# Fitting a Minibinder to a PadR-Family Regulator

A tyrosine stood at the centre of the binding site, with tryptophans, arginines and small glycines around it. The target was a PadR-family DNA-binding transcriptional regulator from Alicyclobacillaceae, possibly one domain of it.

Target sequence: MAKDTSLPGKQNRHLPAFILLFLSKEDTHGGALWNRMNEMMPANWGIDSGAVYRVLRDLEERQCVTSYWNTEDTGPAKRIYHITPIGLDELKMWYEDICLRKKNLDFFIHEYESLNRIHEFNGETKE

Starting 66-residue minibinder: SEEEEEKYMAKYFYLMDLNFDKIKAEFIKKKGLKKEEFKYKGGGFDEKVNKEFEKFEKDYIKKLLQ

The two are predicted to dock like this:
């Protein structure tokens, strides 16, 4: 559903923010990041694994993360990412941006719920 | 299962690490783009090209996984 919505997918806008957030808590690889984000998102986004990979490359190119190969586990070698101080600064900027956007979204929701003709009767029974 | 999905994703990211630069170079050549015209950052003027690249990338990895 999330991947095949009739509304454009804007979820990738904040993908770097979530990747940096999870890496601020634990060094890990792209597969684990993809899995954790899919498990932990309340809205059950269909986060694209290719998008996760491309964001990780962009973050490393901009020095927000570093990485190294870990070949100690069974299966394919895994690239382990580590957030840098530059990445932590970007994470803070994302937090501030998200806070501002949340205010605008809260405004939208409030205005929608105040549409009166149908909502007025439901609102009186809800309250 | 969750374990099988984790193994699949580990393989997916491994293949992307091995092939991404090649995938990008082949896409640039196929579309006749100049290297400086292809900037994978998700910008407004590049949105059509980015969508085409995403499909090319998925198709490429899908073949490797077969």
């Amino acid at each position: 559903m999330a991947k095949d919505t009739s509304l454009p997918g804007k979820q990738n806008r904040h993908l770097p923010a979530f990747i940096l957030l999870f890496l601020s808590k634990e060094d890990t690889h792209g597969g684990a990041l993809w899995n954790r984000m899919n498990e932990m998102m309340p809205a059950n986004w269909g986060i694209d694994s290719g998008a996760v990979y491309r964001v990780l490359r962009d973050l490393e190119e901009r020095q927000c993360v570093t990485s190294y190969w870990n070949t100690e586990d069974t299966g394919p070698a895994k690239r382990i990412y580590h957030i840098t101080p530059i990445g932590l600064d970007e994470l803070k900027m994302w937090y501030e941006d998200i806070c501002l956007r949340k205010k605008n979204l809260d405004f939208f929701i409030h205005e929608y719920e105040s549409l009166n003709r149908i909502h007025e009767f439901n609102g009186e029974t809800k309250e | 299962s969750e374990e099988e999905e984790e193994k699949y994703m580990a393989k997916y990211f491994y293949l992307m690490d091995l092939n991404f630069d090649k995938i990008k170079a082949e896409f640039i050549k196929k579309k006749g783009l100049k290297k400086e015209e292809f900037k994978y950052k998700g910008g407004g003027f590049d949105e059509k090209v980015n969508k085409e690249f995403e499909k090319f990338e998925k198709d490429y990895i899908k073949k490797l996984l077969q």

All structures and binding effects here were computed, and experiments might show otherwise.

The binder's helix 1 lay across that tyrosine, target Tyr53, meeting it with Phe13, Met16, Asp17 and Phe20. From helix 3, binder Glu54 and Glu57 formed salt bridges with target Arg54. Each candidate was made from, and compared with, the best design so far, called the reference.

## Helix 1 and the flanking charges

The first candidate, E5S/F13L/D17L, was predicted to be severely damaging. It could not be placed reliably on the target. Binder Phe13 had rested against target Gly30, Gly31, Trp34, Ser49, Val52 and Tyr53, while binder Asp17 had paired with target Arg79 and binder Glu5 had touched Trp34. Leucine offers neither a flat ring nor a charge, so either leucine could have been responsible.

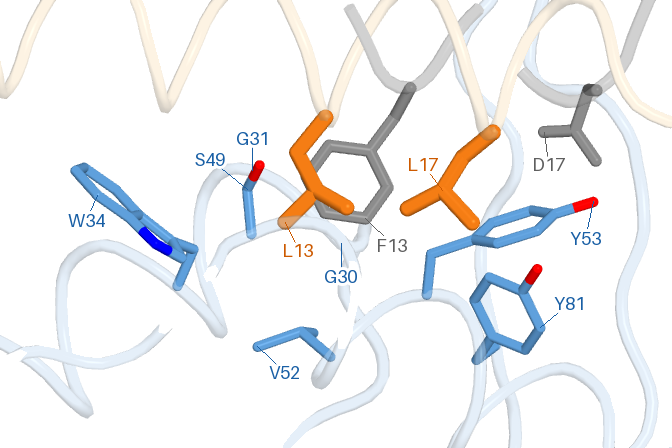
F13L/D17L near target Trp34, Val52 and Tyr53, with old side chains gray, new ones orange and target residues blue. Here and below, any dashes link polar atoms that lie close in one sampled model; the text goes by what most predictions agree on, which may be fewer bonds.

A10F/E54Q gave a large predicted loss, and its binding position was uncertain. Binder Ala10 had only grazed target Pro76 and Lys78, where a bulky ring may not have fitted. Glutamine at binder position 54 also removed the charge that had paired with target Arg54.

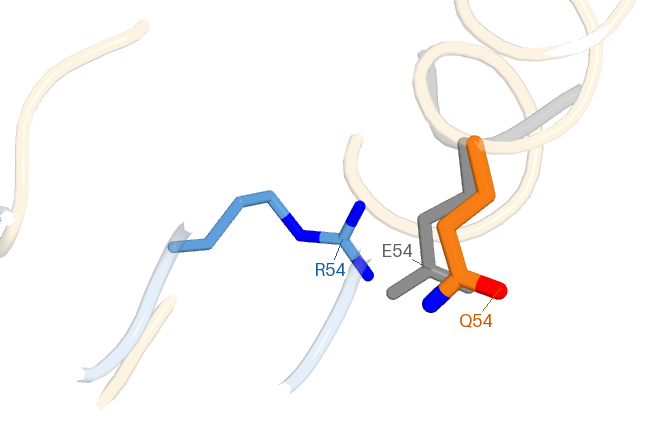
E54Q beside target Arg54, with the variant laid onto the earlier pose.

E5N/F13Y/Y40M was predicted to be strongly deleterious. No dependable complex emerged. Binder Tyr40 had made no lasting target contact, but Phe13 had sat closely against target Gly30, Gly31 and Val52. An added hydroxyl might have been hard to bury there, although the other changes could have contributed.

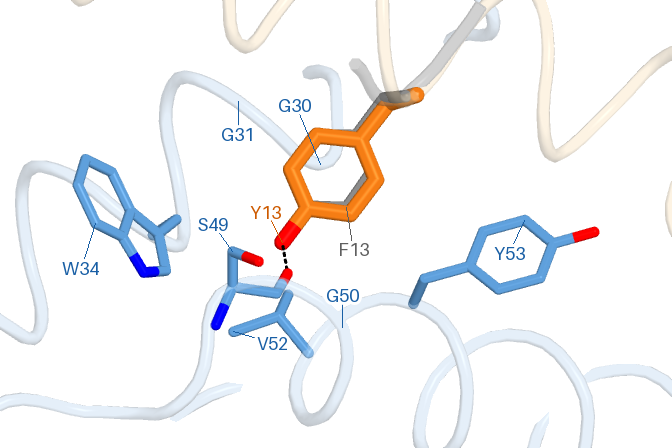
F13Y among target Gly30, Gly31, Trp34, Val52 and Tyr53.

With M9H/K11E came another large predicted loss. Binder His9 kept methionine's packing against target Trp34 and added a hydrogen bond to target Ser49, while binder Glu11 lost lysine's faint contact with target Pro76. The binder shifted, and its Tyr14 left target Trp69. The new bond apparently could not compensate.

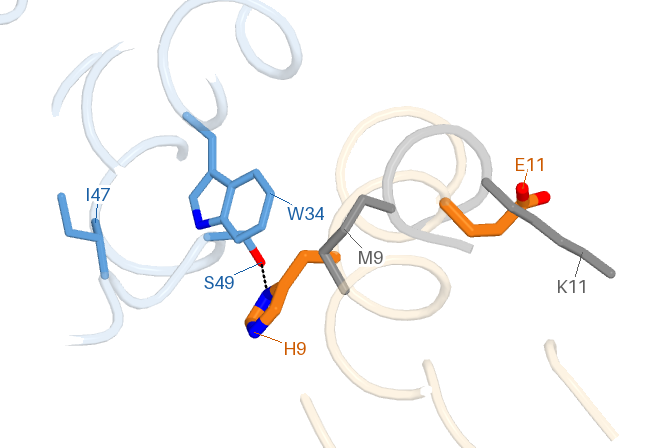
M9H/K11E with target Trp34, Ile47 and Ser49, the old binder laid onto the new pose.

F20I/E57R was predicted to be highly damaging, with no settled binding mode. Binder Phe20 had spanned target Tyr53, Arg54 and Arg57, a surface that a smaller, branched isoleucine probably covered poorly. The other change put a positive charge where the binder had faced positive target Arg54.

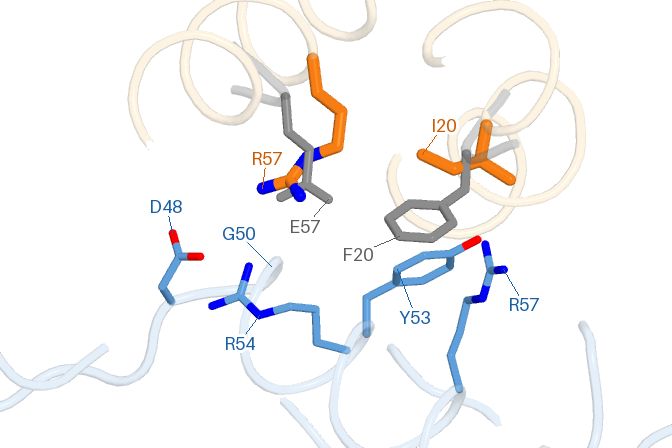
F20I/E57R near target Asp48, Tyr53, Arg54 and Arg57.

For E5Q/Y14E/D21A, the predicted loss was again large, and no trustworthy pose was found. Binder Tyr14 had covered target Trp69, Pro76 and Ala77, a largely nonpolar patch unlikely to welcome glutamate. Alanine also could not reproduce the salt bridge from binder Asp21 to target Arg57.

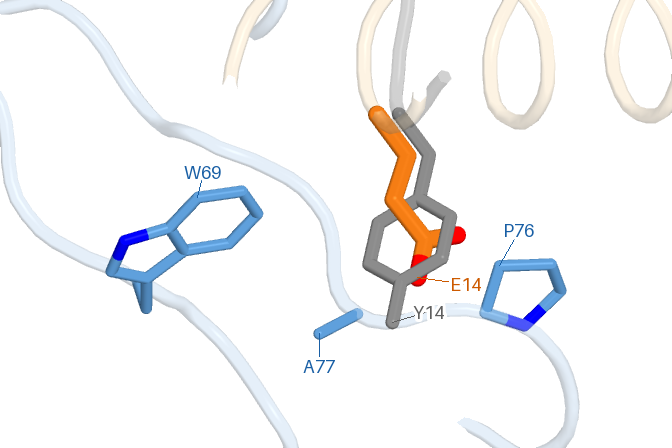
Y14E beside target Trp69, Pro76 and Ala77.

Y12T/M16I/E57I was predicted to be very deleterious and left the binder's placement unresolved. Binder Tyr12 had lain against target Ser49 and hydrogen-bonded to the backbone of target Gly50, while binder Met16 and Glu57 had met target Tyr53 and Arg54, respectively. Threonine and isoleucine branch near the backbone, which may have cost helix 1 both reach and stability.

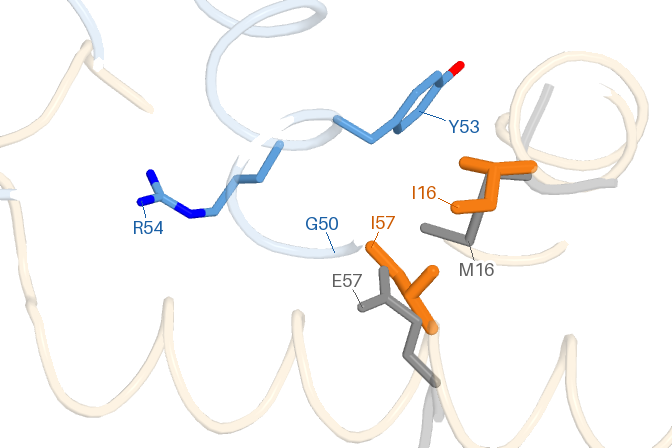
M16I/E57I near target Gly50, Tyr53 and Arg54.

## The supporting helices and the central patch

G42V/N50R was predicted to be advantageous and became the reference. Binder Val42 brushed target Arg54, where glycine had made no steady contact, and binder position 50 stayed off the target. These contacts explained little, though replacing a flexible glycine may have steadied helix 2.

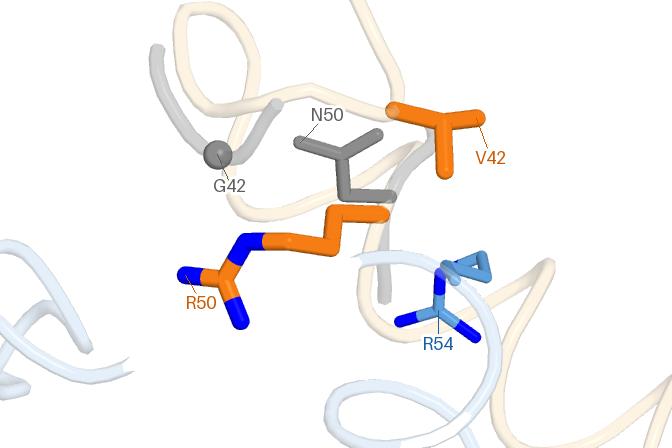
G42V/N50R with target Arg54, the old binder laid onto the new pose.

F13D/D21P/F53K brought a large predicted loss, and the complex could not be modelled with confidence. It placed an acid where the binder's ring had met target Trp34, and a lysine where binder Phe53 had leaned on target Arg54. Proline removed the charge facing target Arg57 and probably distorted helix 1.

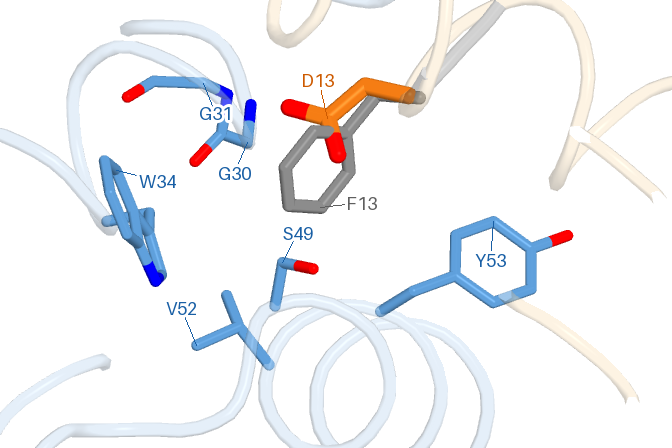
F13D among target Gly31, Trp34 and Tyr53, with the variant laid onto the earlier pose.

K24E/K35Y was predicted to be neutral and was not kept. Neither binder position held a steady target contact before or after. Binder Tyr12 lost its packing and hydrogen bond with target Gly50, at no evident net cost.

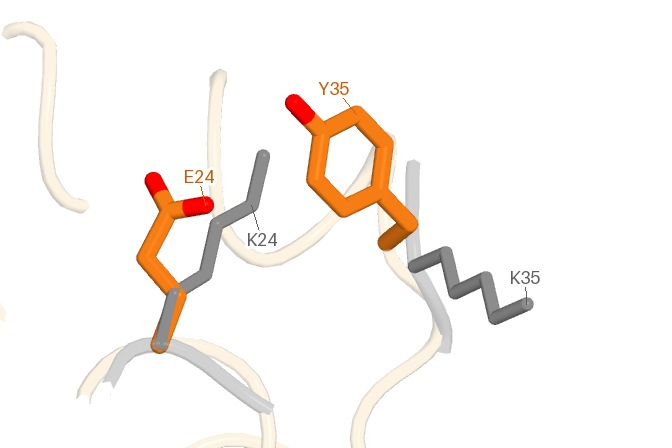
K24E/K35Y, with no target residue close enough to be drawn.

F38Y/K41D was predicted to be damaging. Both helix 2 positions remained without steady target contacts, yet binder Phe53 left target Arg54 and binder Tyr12 lost its hydrogen bond to target Gly50. The effect was presumably indirect.

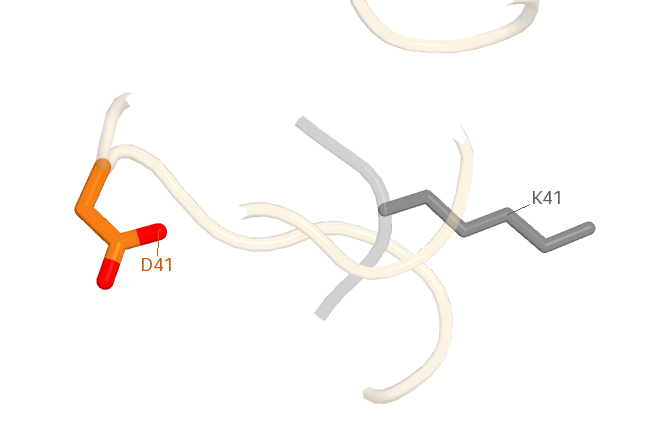
K41D, with the old binder laid onto the new pose and no target residue near enough to draw.

A large predicted loss followed E2D/D21V/E47M, which had no reliable pose. Binder Glu2 had sat near the like-charged target Glu39, and binder Glu47 had scarcely reached target Gly9. Removal of the salt bridge between binder Asp21 and target Arg57 seemed the likelier cause, though it was not tested alone.

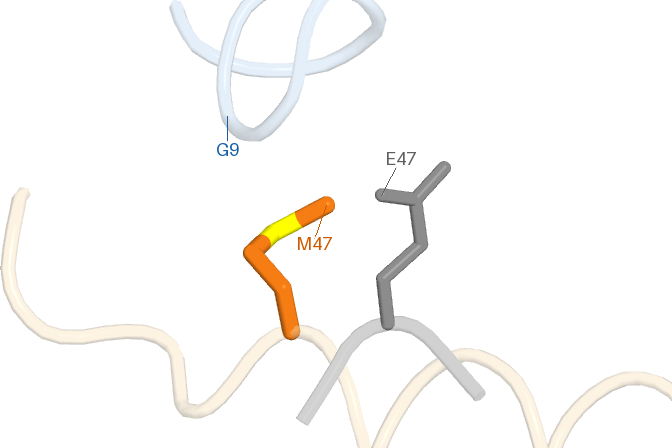
E47M beside target Gly9.

## Around target Asp48, Tyr53 and the arginines

K24E/V49L/E57V was predicted to be beneficial and was carried forward. Binder Glu57 had paired with target Arg54 but also lay near the negative target Asp48. Valine gave up both interactions and lightly touched target Gly50, so relief of repulsion may have helped. Binder Glu24 just reached Arg54, and binder Leu49 stayed off the target.

The pose also shifted. Binder Ala10 now packed against target Pro76, binder Met16 reached target Ser49, and binder Asp17 hydrogen-bonded to the backbone of target Arg79. In exchange, binder Glu5 left target Trp34 and binder Tyr12 stopped packing against Ser49.

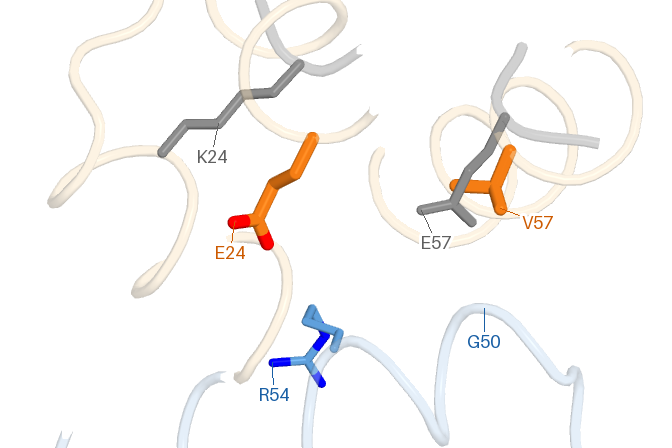
K24E/E57V with target Gly50 and Arg54.

Against this reference, V42T/F45S/E54D was predicted to be strongly deleterious. Binder Thr42 lost valine's packing against target Arg54, although binder Asp54 gained a salt bridge to it. The binder moved, giving up its recent contacts with target Pro76, Ser49 and the Arg79 backbone while gaining packing elsewhere. Binder Phe45 had made no steady target contact but may have supported the fold.

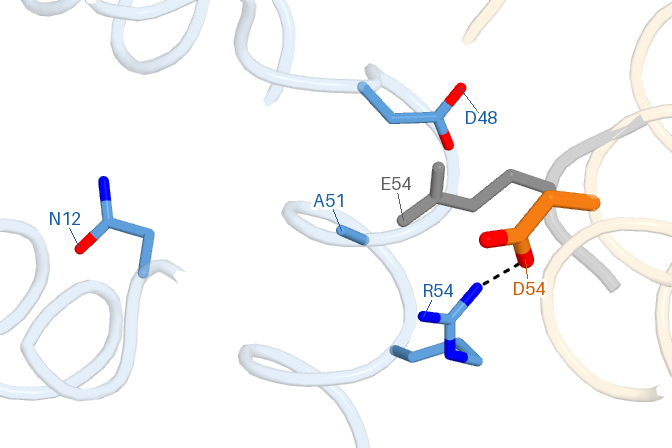
E54D near target Asn12, Asp48, Ala51 and Arg54.

D17Y/G44Q/F45L produced a large predicted loss. Binder Tyr17 still packed against target Tyr53, Trp69 and Arg79 and hydrogen-bonded to Arg79, but lacked aspartate's bonds to Tyr53 and the Arg79 backbone. The pose shifted, separating binder Lys39 from target Glu61. Either the bulkier residue or the altered binder loop, where Gln44 grazed target Gln11, could have driven the movement.

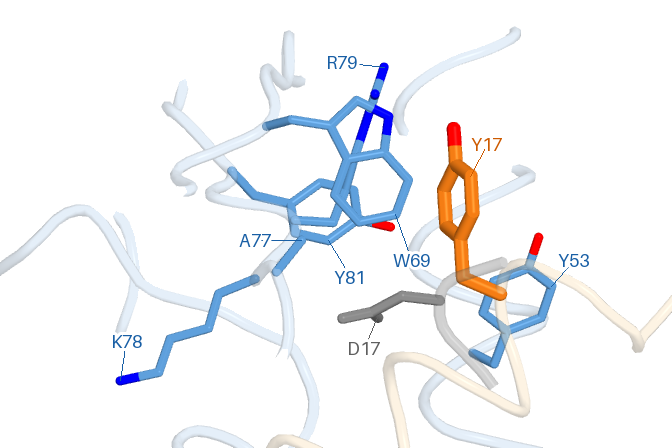
D17Y among target Tyr53, Trp69 and Arg79.

A10E/D21E/K35Y yielded a predicted gain and became the reference. Binder Glu21, one carbon longer than aspartate, kept the salt bridge to target Arg57, packed against it and also paired with target Arg79. Binder Tyr35 traded lysine's salt bridge with target Glu61 for packing there and hydrogen bonds to Glu61 and Arg57. Binder Glu10 stayed against target Pro76, and binder Glu24 gained salt bridges to target Arg54 and Arg57.

K24E/K35Y had earlier been predicted to be merely tolerated. Both residues now engaged the target, suggesting that their value depended on the pose and their neighbours.

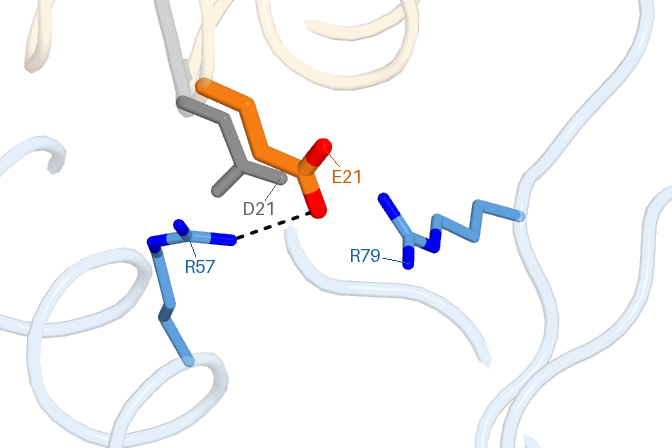
D21E with target Arg57 and Arg79.

Y35K/L49A/E54D was predicted to be severely damaging. Binder Lys35 lost tyrosine's contacts with target Arg57 and Glu61 without recovering its former salt bridge. Binder Asp54 remained beside target Asp48 and added a hydrogen bond to the backbone of target Ala51. The missing tyrosine was a plausible cause, as was weaker internal packing at binder Ala49.

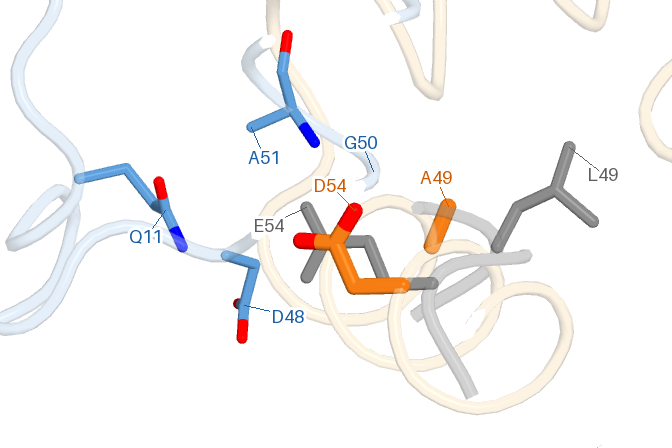
L49A/E54D with target Gln11, Asp48, Gly50 and Ala51.

For F13S/G44Q/E54Y, the predicted loss was large. Binder Ser13 hydrogen-bonded to target His29, Tyr53 and the Gly31 backbone, but the ring's packing was gone. Binder Tyr54 covered target Asp48, Gly50 and Ala51, and binder Gln44 skimmed target Gln11. Target Arg79 lost its backbone bond to binder Asp17 and its salt bridge to binder Glu21. The added polar contacts were probably a poor exchange for a buried aromatic ring.

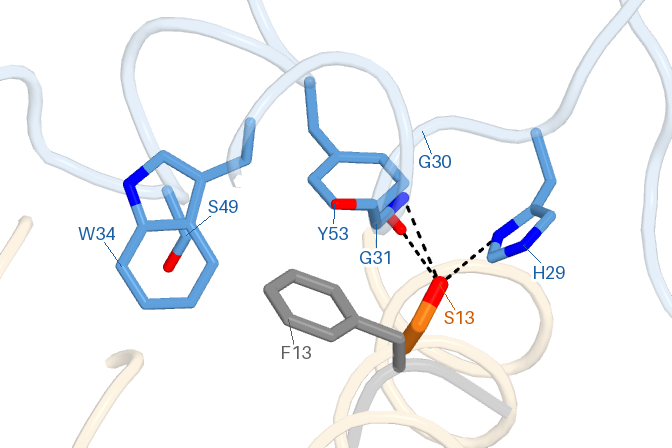
F13S among target His29, Gly31, Trp34 and Tyr53.

## The assembled interface

The best design combined G42V/N50R, K24E/V49L/E57V and A10E/D21E/K35Y. It showed a large predicted gain over the start, with a confidently modelled interface.

Final sequence: SEEEEEKYMEKYFYLMDLNFEKIEAEFIKKKGLKYEEFKYKVGGFDEKLRKEFEKFVKDYIKKLLQ

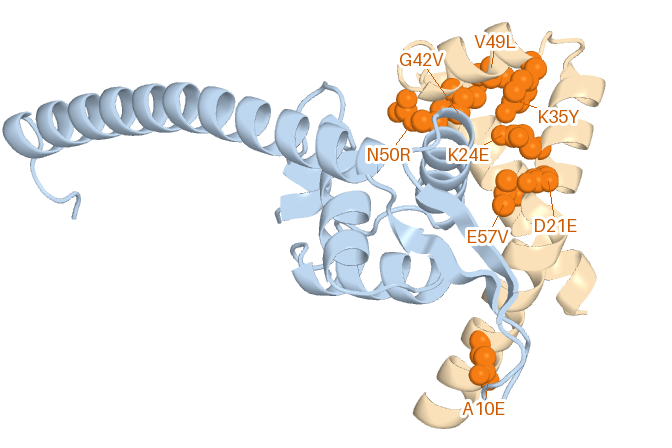
The final complex, with the target pale blue, the binder pale orange and side chains that differ from the start as orange spheres.

Because changes always came in groups, the preferences of single positions remained inferences. The predictions favored a helix carrying Phe13 against target Gly31, Trp34 and Tyr53, with binder Met16 and Phe20 also covering Tyr53 and binder Tyr14 over target Pro76 and Ala77. They favored a compact aspartate at binder position 17, glutamates at 21 and 24 facing the target's arginines, and tyrosine at 35 reaching target Arg57 and Glu61. Near target Asp48, the favored binder had an uncharged Val57 and a salt-bridging Lys58, yet kept Glu54 despite its like charge.

The predictions disfavored every candidate that replaced binder Phe13, Asp17, Phe45 or Glu54, or removed the acid at position 21. Above all, they favored preserving the central aromatic packing while adding matched charges around it, since new hydrogen bonds alone were no assurance of a predicted gain.